The target was a protease complex subunit PrcB family protein from Thermoactinomycetaceae.

Target sequence: MSSQRQRSFEPKFRIISLKEQKKLPLSVTEWVHERKTVRGVSEYRRNKYSYLMISLGSRPNPGYRLELVKVETGRKETAVFVEEKFPLPGRMYPQVVVYPYLLAEVRGPVQVCLIRPDQSVVPFS

Starting nanobody, numbered sequentially like the target: QVQLQESGGGLVQAGGSLRLSCAASGGTSSIALMGWFRQAPGKEREFVAASLVFLGSAYYADSVRGRFTISRDNAKNTVYLEMNSLKPEDTAVYYCAAYLRNRGGDDDNDNSEFWGQGTQVTVSS

Co-folded model of the target and the binder:
């Protein structure tokens, strides 16, 4: 039985959970801390794959959240759809600045799309 | 750079059909997403439909879902909007939009979205 499992095919897009993020190299963790403060899509390239971060940037309270809606994988690219969730009306939130983000391992070209409340789909930026 | 030219607008009776076209020229290989927006007099521009260039996935505003179809001819770099069961509320100037691929990082200084001049659609009762 192998103590280290080698996969023949890795998915083109895989969310890295908070638990797994604790095990990432320090250089990646430092990059995440720096880049999560800036809204946008950031890539940290490795030999065979990249880390991809999708960040809302600074938000004034924890009611702001970034959610993955779906992933569509094709031969030429992967499209990743995200949605910003806003504070619920009438609910109280701690006044603590947050930096909502998603971190993923990606292989090949990725287009990140935002689904807006009016249902429009545009590139995330 | 990218230039968009809409055509196919006109006057049509309620319940009728029209097909809009939007031809893209210039650095079209960088386009990730094309779509349609519309603006009636005195109203905000609103989303109608969008299509991913390579995956072909289509997205629609609720107000047009089931009545409108977006499609694309990759060889001609042209996106179409087939509009059926037209209502007077669909009367607007329809604008084609094209969006360039995400480049990674925070390069916000480059123009990454392009608009056509618009084509008038008038639906009479």
């Amino acid at each position: 039985m192998s103590s280290q499992r080698q996969r023949s095919f890795e998915p083109k897009f895989r969310i890295i959970s908070l638990k797994e993020q604790k095990k990432l190299p320090l250089s990646v963790t430092e990059w995440v801390h720096e880049r999560k403060t800036v809204r946008g899509v950031s890539e940290y390239r490795r030999n065979k794959y990249s880390y991809l971060m999708i960040s809302l940037g600074s938000r004034p309270n924890p009611g702001y959240r970034l959610e993955l809606v779906k992933v569509e994988t094709g031969r030429k690219e992967t499209a990743v759809f995200v949605e910003e969730k806003f504070p619920l009306p009438g609910r109280m939130y701690p006044q603590v600045v947050v930096y909502p983000y998603l971190l993923a391992e990606v292989r090949g070209p990725v287009q990140v799309c935002l689904i807006r409340p009016d249902q429009s789909v545009v590139p995330f930026s | 750079q990218v230039q968009l030219q809409e055509s196919g607008g006109g006057l049509v009776q309620a319940g009728g059909s029209l097909r809009l076209s939007c031809a893209a020229s210039g650095g079209t290989s960088s386009i990730a997403l094309m779509g349609w927006f519309r603006q009636a007099p005195g109203k905000e521009r609103e989303f109608v439909a969008a299509s991913l260039v390579f995956l072909g996935s289509a997205y629609y505003a609720d107000s047009v879902r089931g009545r409108f179809t977006i499609s694309r001819d990759n060889a001609k770099n042209t996106v179409y909007l087939e509009m059926n069961s037209l209502k007077p509320e669909d009367t607007a100037v329809y604008y084609c939009a094209a969006y360039l691929r995400n480049r990674g990082g925070d390069d916000d200084n480059d123009n990454s979205e392009f608009w056509g001049q618009g084509t008038q659609v008038t639906v009479s009762s």

All structures and binding effects described here, however plausible, were computed rather than measured.

The first round mutated the binder from G to N at position 105, in CDR3. Against the starting sequence, this likely won on binding. The starting design had no reliable modelled pose, whereas N105 formed a hydrogen bond to the target's R35. An amide can accept such a bond from arginine, which may have helped settle the loop. The variant became the parent sequence.

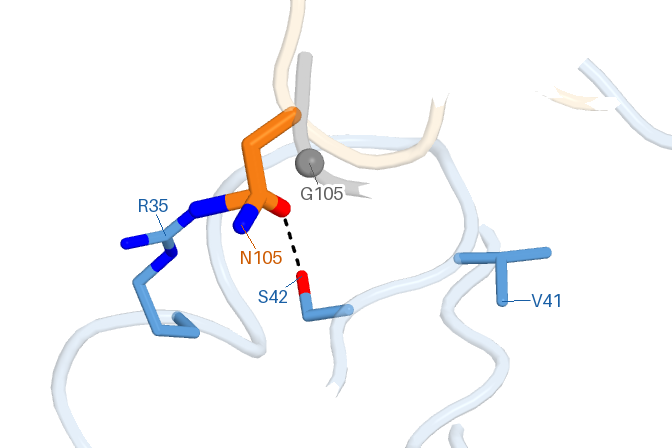
G to N at position 105 near target R35, V41 and S42, with the old side chain gray, the new one orange and target residues blue. Only one of the repeated predictions is pictured each time, with dashes for its possible hydrogen bonds; the text counts only contacts that most of the models share.

Round two placed Y to R at position 59, in CDR2, and shifted predicted binding very unfavorably. Y59 had hydrogen-bonded to the target's E72 and rested against its F81 and V121; with arginine, no convincing pose emerged. Although arginine can pair with glutamate, it was probably a poor substitute for a ring on those hydrophobic neighbors.

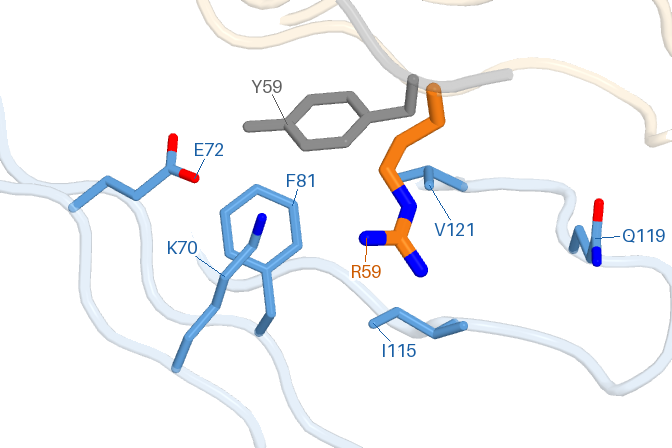
Y to R at position 59, with target E72, F81 and V121.

Round three tried Y to D at position 59, and predicted affinity decreased sharply. Again the pose was uncertain. Aspartate was presumably too short and polar to cover the target's F81 and V121, and it would bring negative charge near E72. The parent sequence kept Y59.

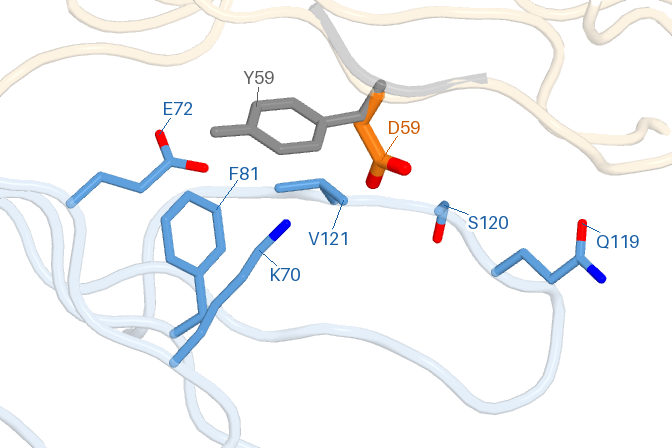
Y to D at position 59, laid onto the parent pose, with target E72, F81 and V121.

Round four combined A to N at position 32, R to H at 101, N to E at 102 and N to Y at 105. Modelled association seemed to deteriorate greatly, and no dependable pose remained. In the parent, A32 had touched the target's Q111, R101 had formed a salt bridge with E77, and N105 had bonded to R35. N102 had hydrogen-bonded to target Q111 and the backbone of V112 and F124. The loss could not be assigned to any single mutation.

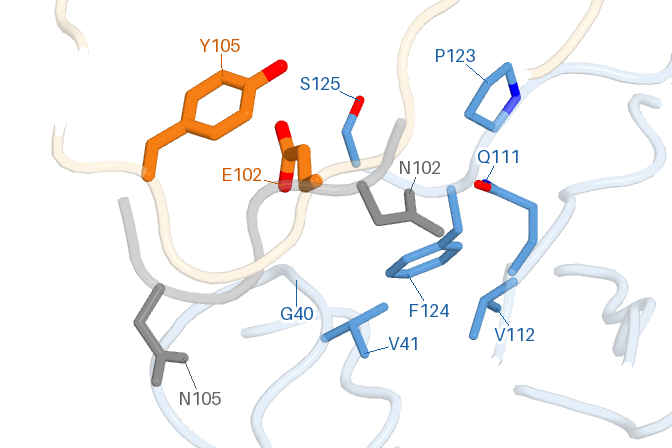
N to E at position 102 and N to Y at 105, laid onto the parent pose, with target V41, Q111, V112 and F124.

In round five, F to Y at position 54, in CDR2, likely won on binding against the parent sequence. Both rings lay against the target's E77, and the binder's framework residue D62 gained contact with target Q119. A hydroxyl may suit an acidic neighbor, but no new hydrogen bond appeared, so the contacts did not clearly explain the gain. Y54 was carried forward.

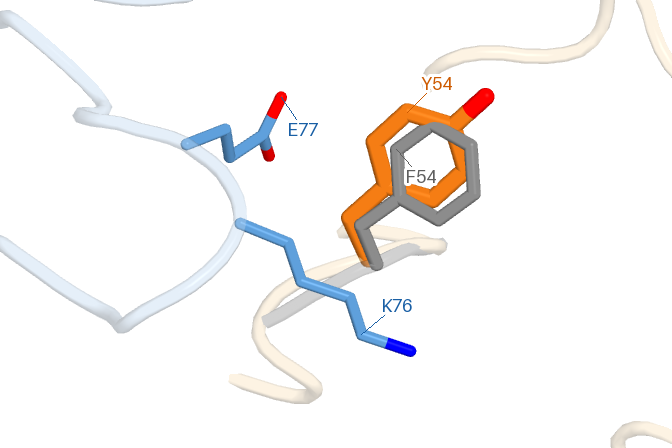
F to Y at position 54, with target K76 and E77.

Round six introduced Y to R at position 99, in CDR3, with a strongly unfavorable effect on computed binding. Y99 had covered the target's V122 and P123, while the variant could not be placed reliably. A flexible, charged side chain probably matched this nonpolar patch poorly.

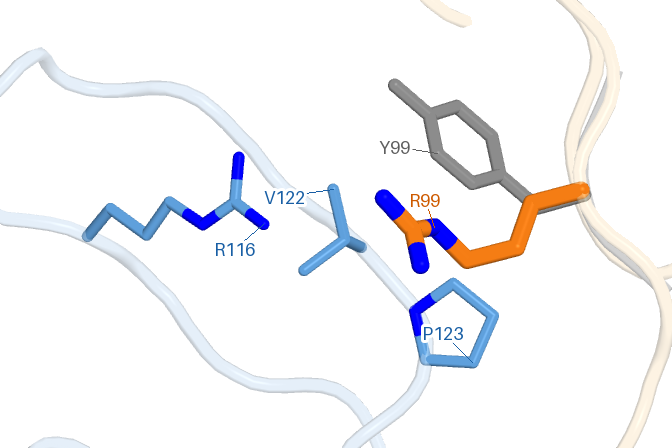
Y to R at position 99, laid onto the parent pose, with target R116, V122 and P123.

Round seven made L to K at position 55, in CDR2, and expected affinity fell steeply. L55 had nestled against the target's E72, E77 and A79, and lysine left the pose unresolved. Despite the two glutamates, this spot apparently favored compact hydrophobic packing over an opposite charge.

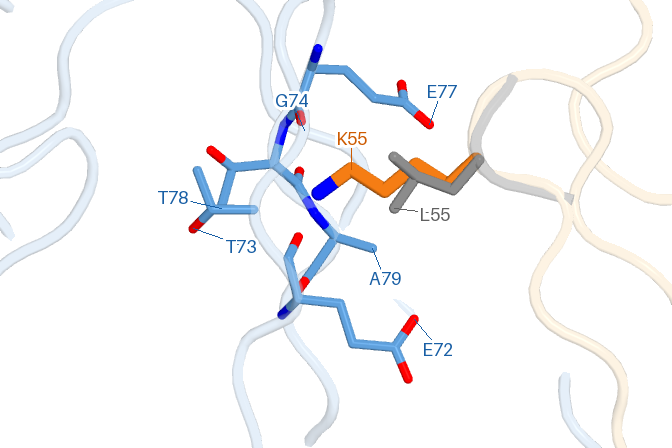
L to K at position 55, laid onto the parent pose, with target E72, E77 and A79.

With R to H at position 101 alone, in round eight, predicted association seemed to worsen markedly. R101 had made a salt bridge with the target's E77 and a hydrogen bond to its Q111; the variant had no credible pose. Histidine, shorter and mostly uncharged, probably could not replace those links. This mutation could by itself have accounted for round four.

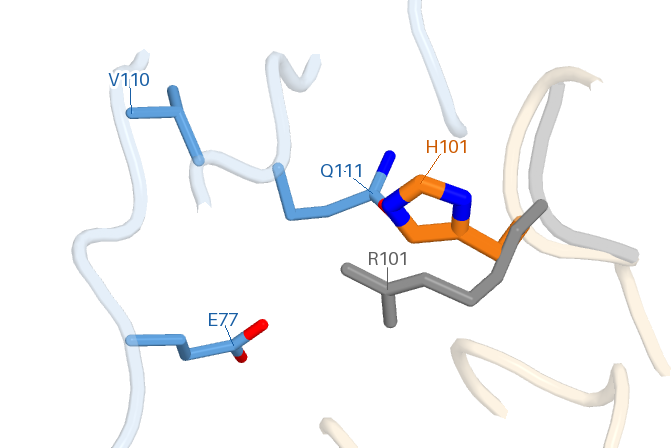
R to H at position 101, laid onto the parent pose, with target E77, V110 and Q111.

In round nine, L to I at position 33, in CDR1, likely won on binding by a wide margin. Leucine had touched only the target's V121, whereas isoleucine also reached V122 and P123. The residues are isomers, so branching closer to the backbone presumably gave a better fit to this hydrophobic stretch. Although binder D62 lost its contact with target Q119, I33 joined the parent sequence.

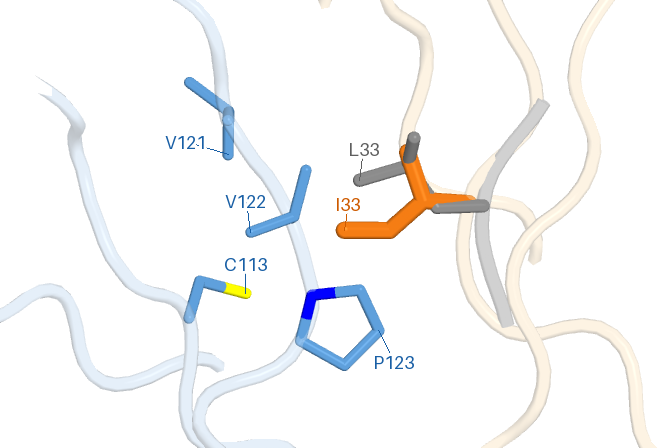
L to I at position 33, with target V121, V122 and P123.

Round ten placed G to Y at position 104, in CDR3, and shifted predicted binding favorably. Glycine had made no lasting contact. Tyrosine packed against the target's V41, E43 and L52 and hydrogen-bonded to the backbone of V110. Next door, binder N105 gained a backbone-to-backbone hydrogen bond with target V41, contact with S42 and a hydrogen bond to the E43 backbone. The ring seemed to fill unused space and hold the loop against this strand, and it was retained.

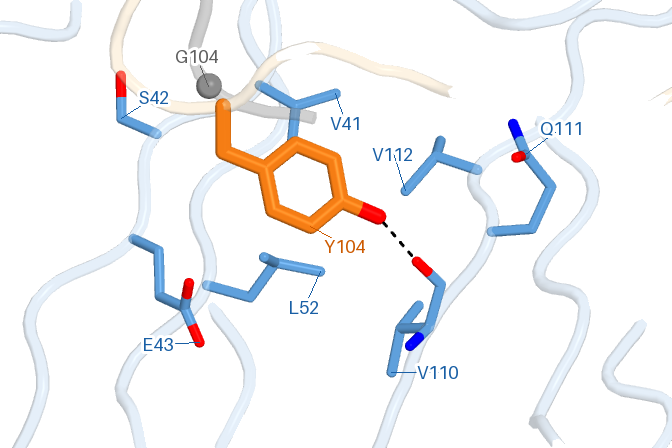
G to Y at position 104, with target V41, E43, L52 and V110.

Round eleven combined I to F at position 33, L to Y at 55, L to T at 100 and N to D at 102. Computed affinity decreased greatly, and the pose became unreliable. Larger rings may have crowded the sites where I33 met target V121 to P123 and L55 met E72, E77 and A79. Aspartate also lacked the hydrogen-bond donor of N102, while L100 had only grazed target P123. These possibilities could not be separated.

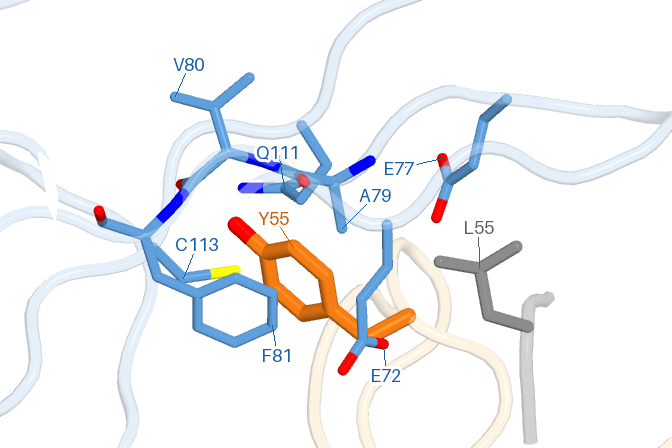
L to Y at position 55, laid onto the parent pose, with target E72, E77 and A79.

With Y to W at position 99, in round twelve, modelled association seemed to deteriorate severely. The tyrosine's packing on target V122 and P123 gave way to an uncertain pose. Being aromatic was apparently not enough, perhaps because the broader indole did not fit.

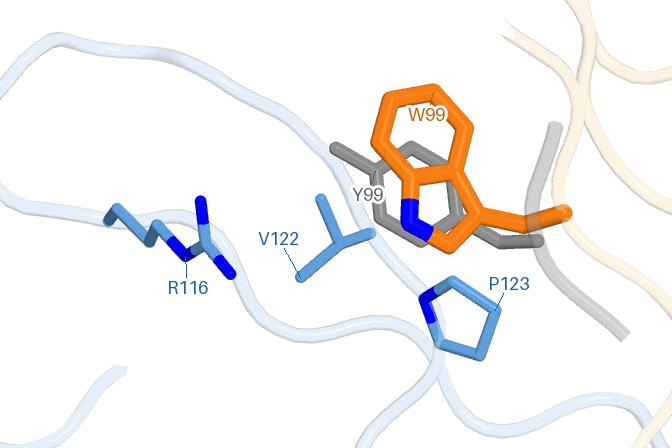
Y to W at position 99, with target R116, V122 and P123.

In round thirteen, Y to A at position 99 likely lost heavily on binding. Alanine still touched the target's P123 but no longer reached V122, and binder N105 lost its packing against target E43. Together, the substitutions at 99 suggested that tyrosine's particular size and shape mattered, and it stayed.

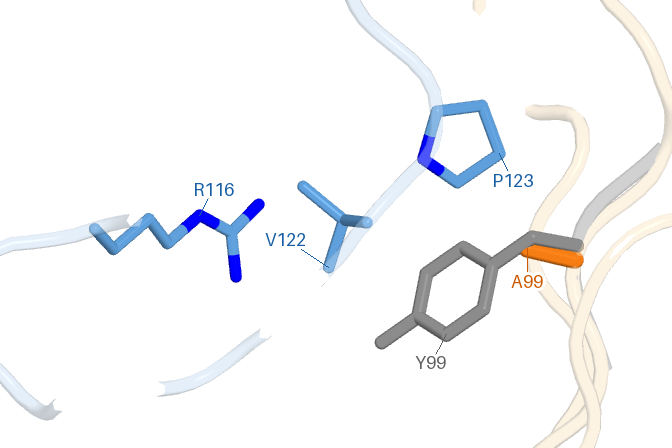
Y to A at position 99, with target R116, V122 and P123.

Round fourteen brought together Y to F at position 59, D to S at 106, D to P at 107 and N to K at 111, and shifted predicted binding favorably. F59 kept the packing on target K70, F81 and V121 but gave up the hydrogen bond to E72, suggesting that the ring mattered more than the hydroxyl. D106 and D107 had only brushed target R35 and V38, respectively; neither their replacements nor either residue at 111 made a persistent contact. Binder L55 also lost touch with target E77. The contacts did not explain the gain, and all four mutations were carried forward without individual credit.

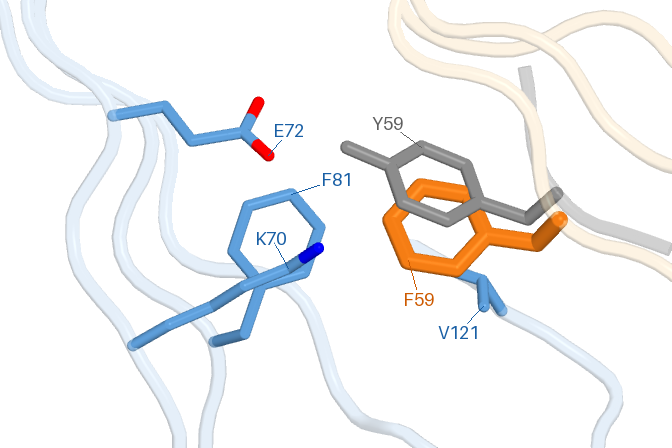
Y to F at position 59, with target K70, E72, F81 and V121.

Round fifteen tried R to L at position 101, and predicted affinity dropped sharply. Leucine could not reproduce the salt bridge to the target's E77, and no trustworthy pose was found. As with histidine, the loss of a long, positively charged side chain was the probable cause.

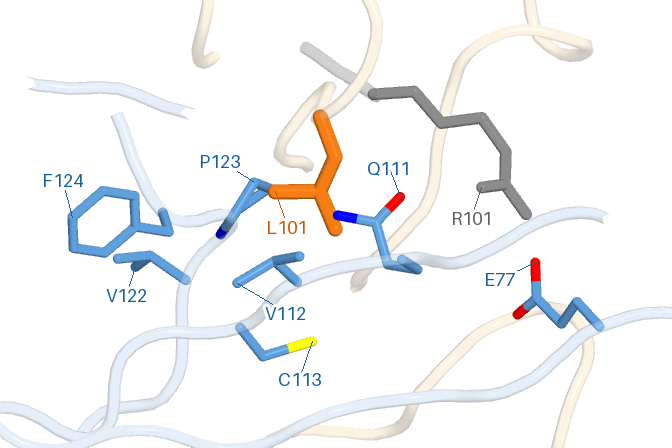
R to L at position 101, laid onto the parent pose, with target E77, Q111 and P123.

The best design overall came from round fourteen. It carried I33, Y54, F59, Y104, N105, S106, P107 and K111, had a confidently modelled interface, and was predicted to bind far better than the start.

Final sequence: QVQLQESGGGLVQAGGSLRLSCAASGGTSSIAIMGWFRQAPGKEREFVAASLVYLGSAFYADSVRGRFTISRDNAKNTVYLEMNSLKPEDTAVYYCAAYLRNRYNSPDNDKSEFWGQGTQVTVSS

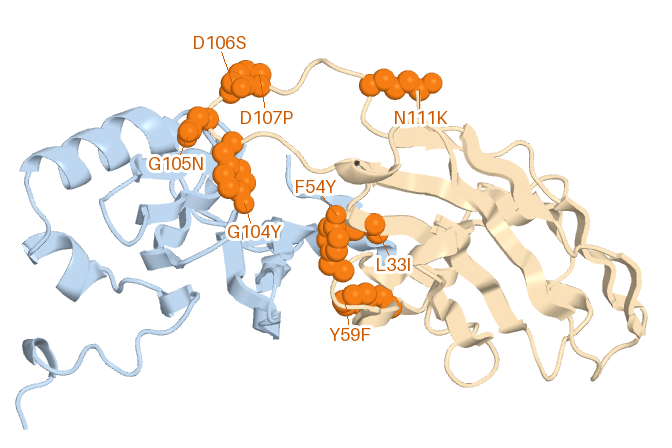
The final complex, with the target pale blue, the binder pale orange and side chains that differ from the start as orange spheres.

For this target, the predictions favored closely fitted hydrophobic side chains: isoleucine at binder position 33 and tyrosine at 99 over target V121 to P123, a phenyl ring at 59 against F81, and leucine at 55 beside A79. They favored arginine at 101 and tyrosine at 54 facing target E77. Further along CDR3, they favored tyrosine at 104 and asparagine at 105 against the target's V41 to E43 strand. Binder N102 bonded to the target's F124 backbone, and framework F37, F47 and D62 met the region of target Q119 and S120, though none was tested alone. The predictions disfavored charges at 55, 59 or 99, even where a nearby glutamate invited one, as well as enlarging or truncating Y99 and giving up the salt bridge at 101.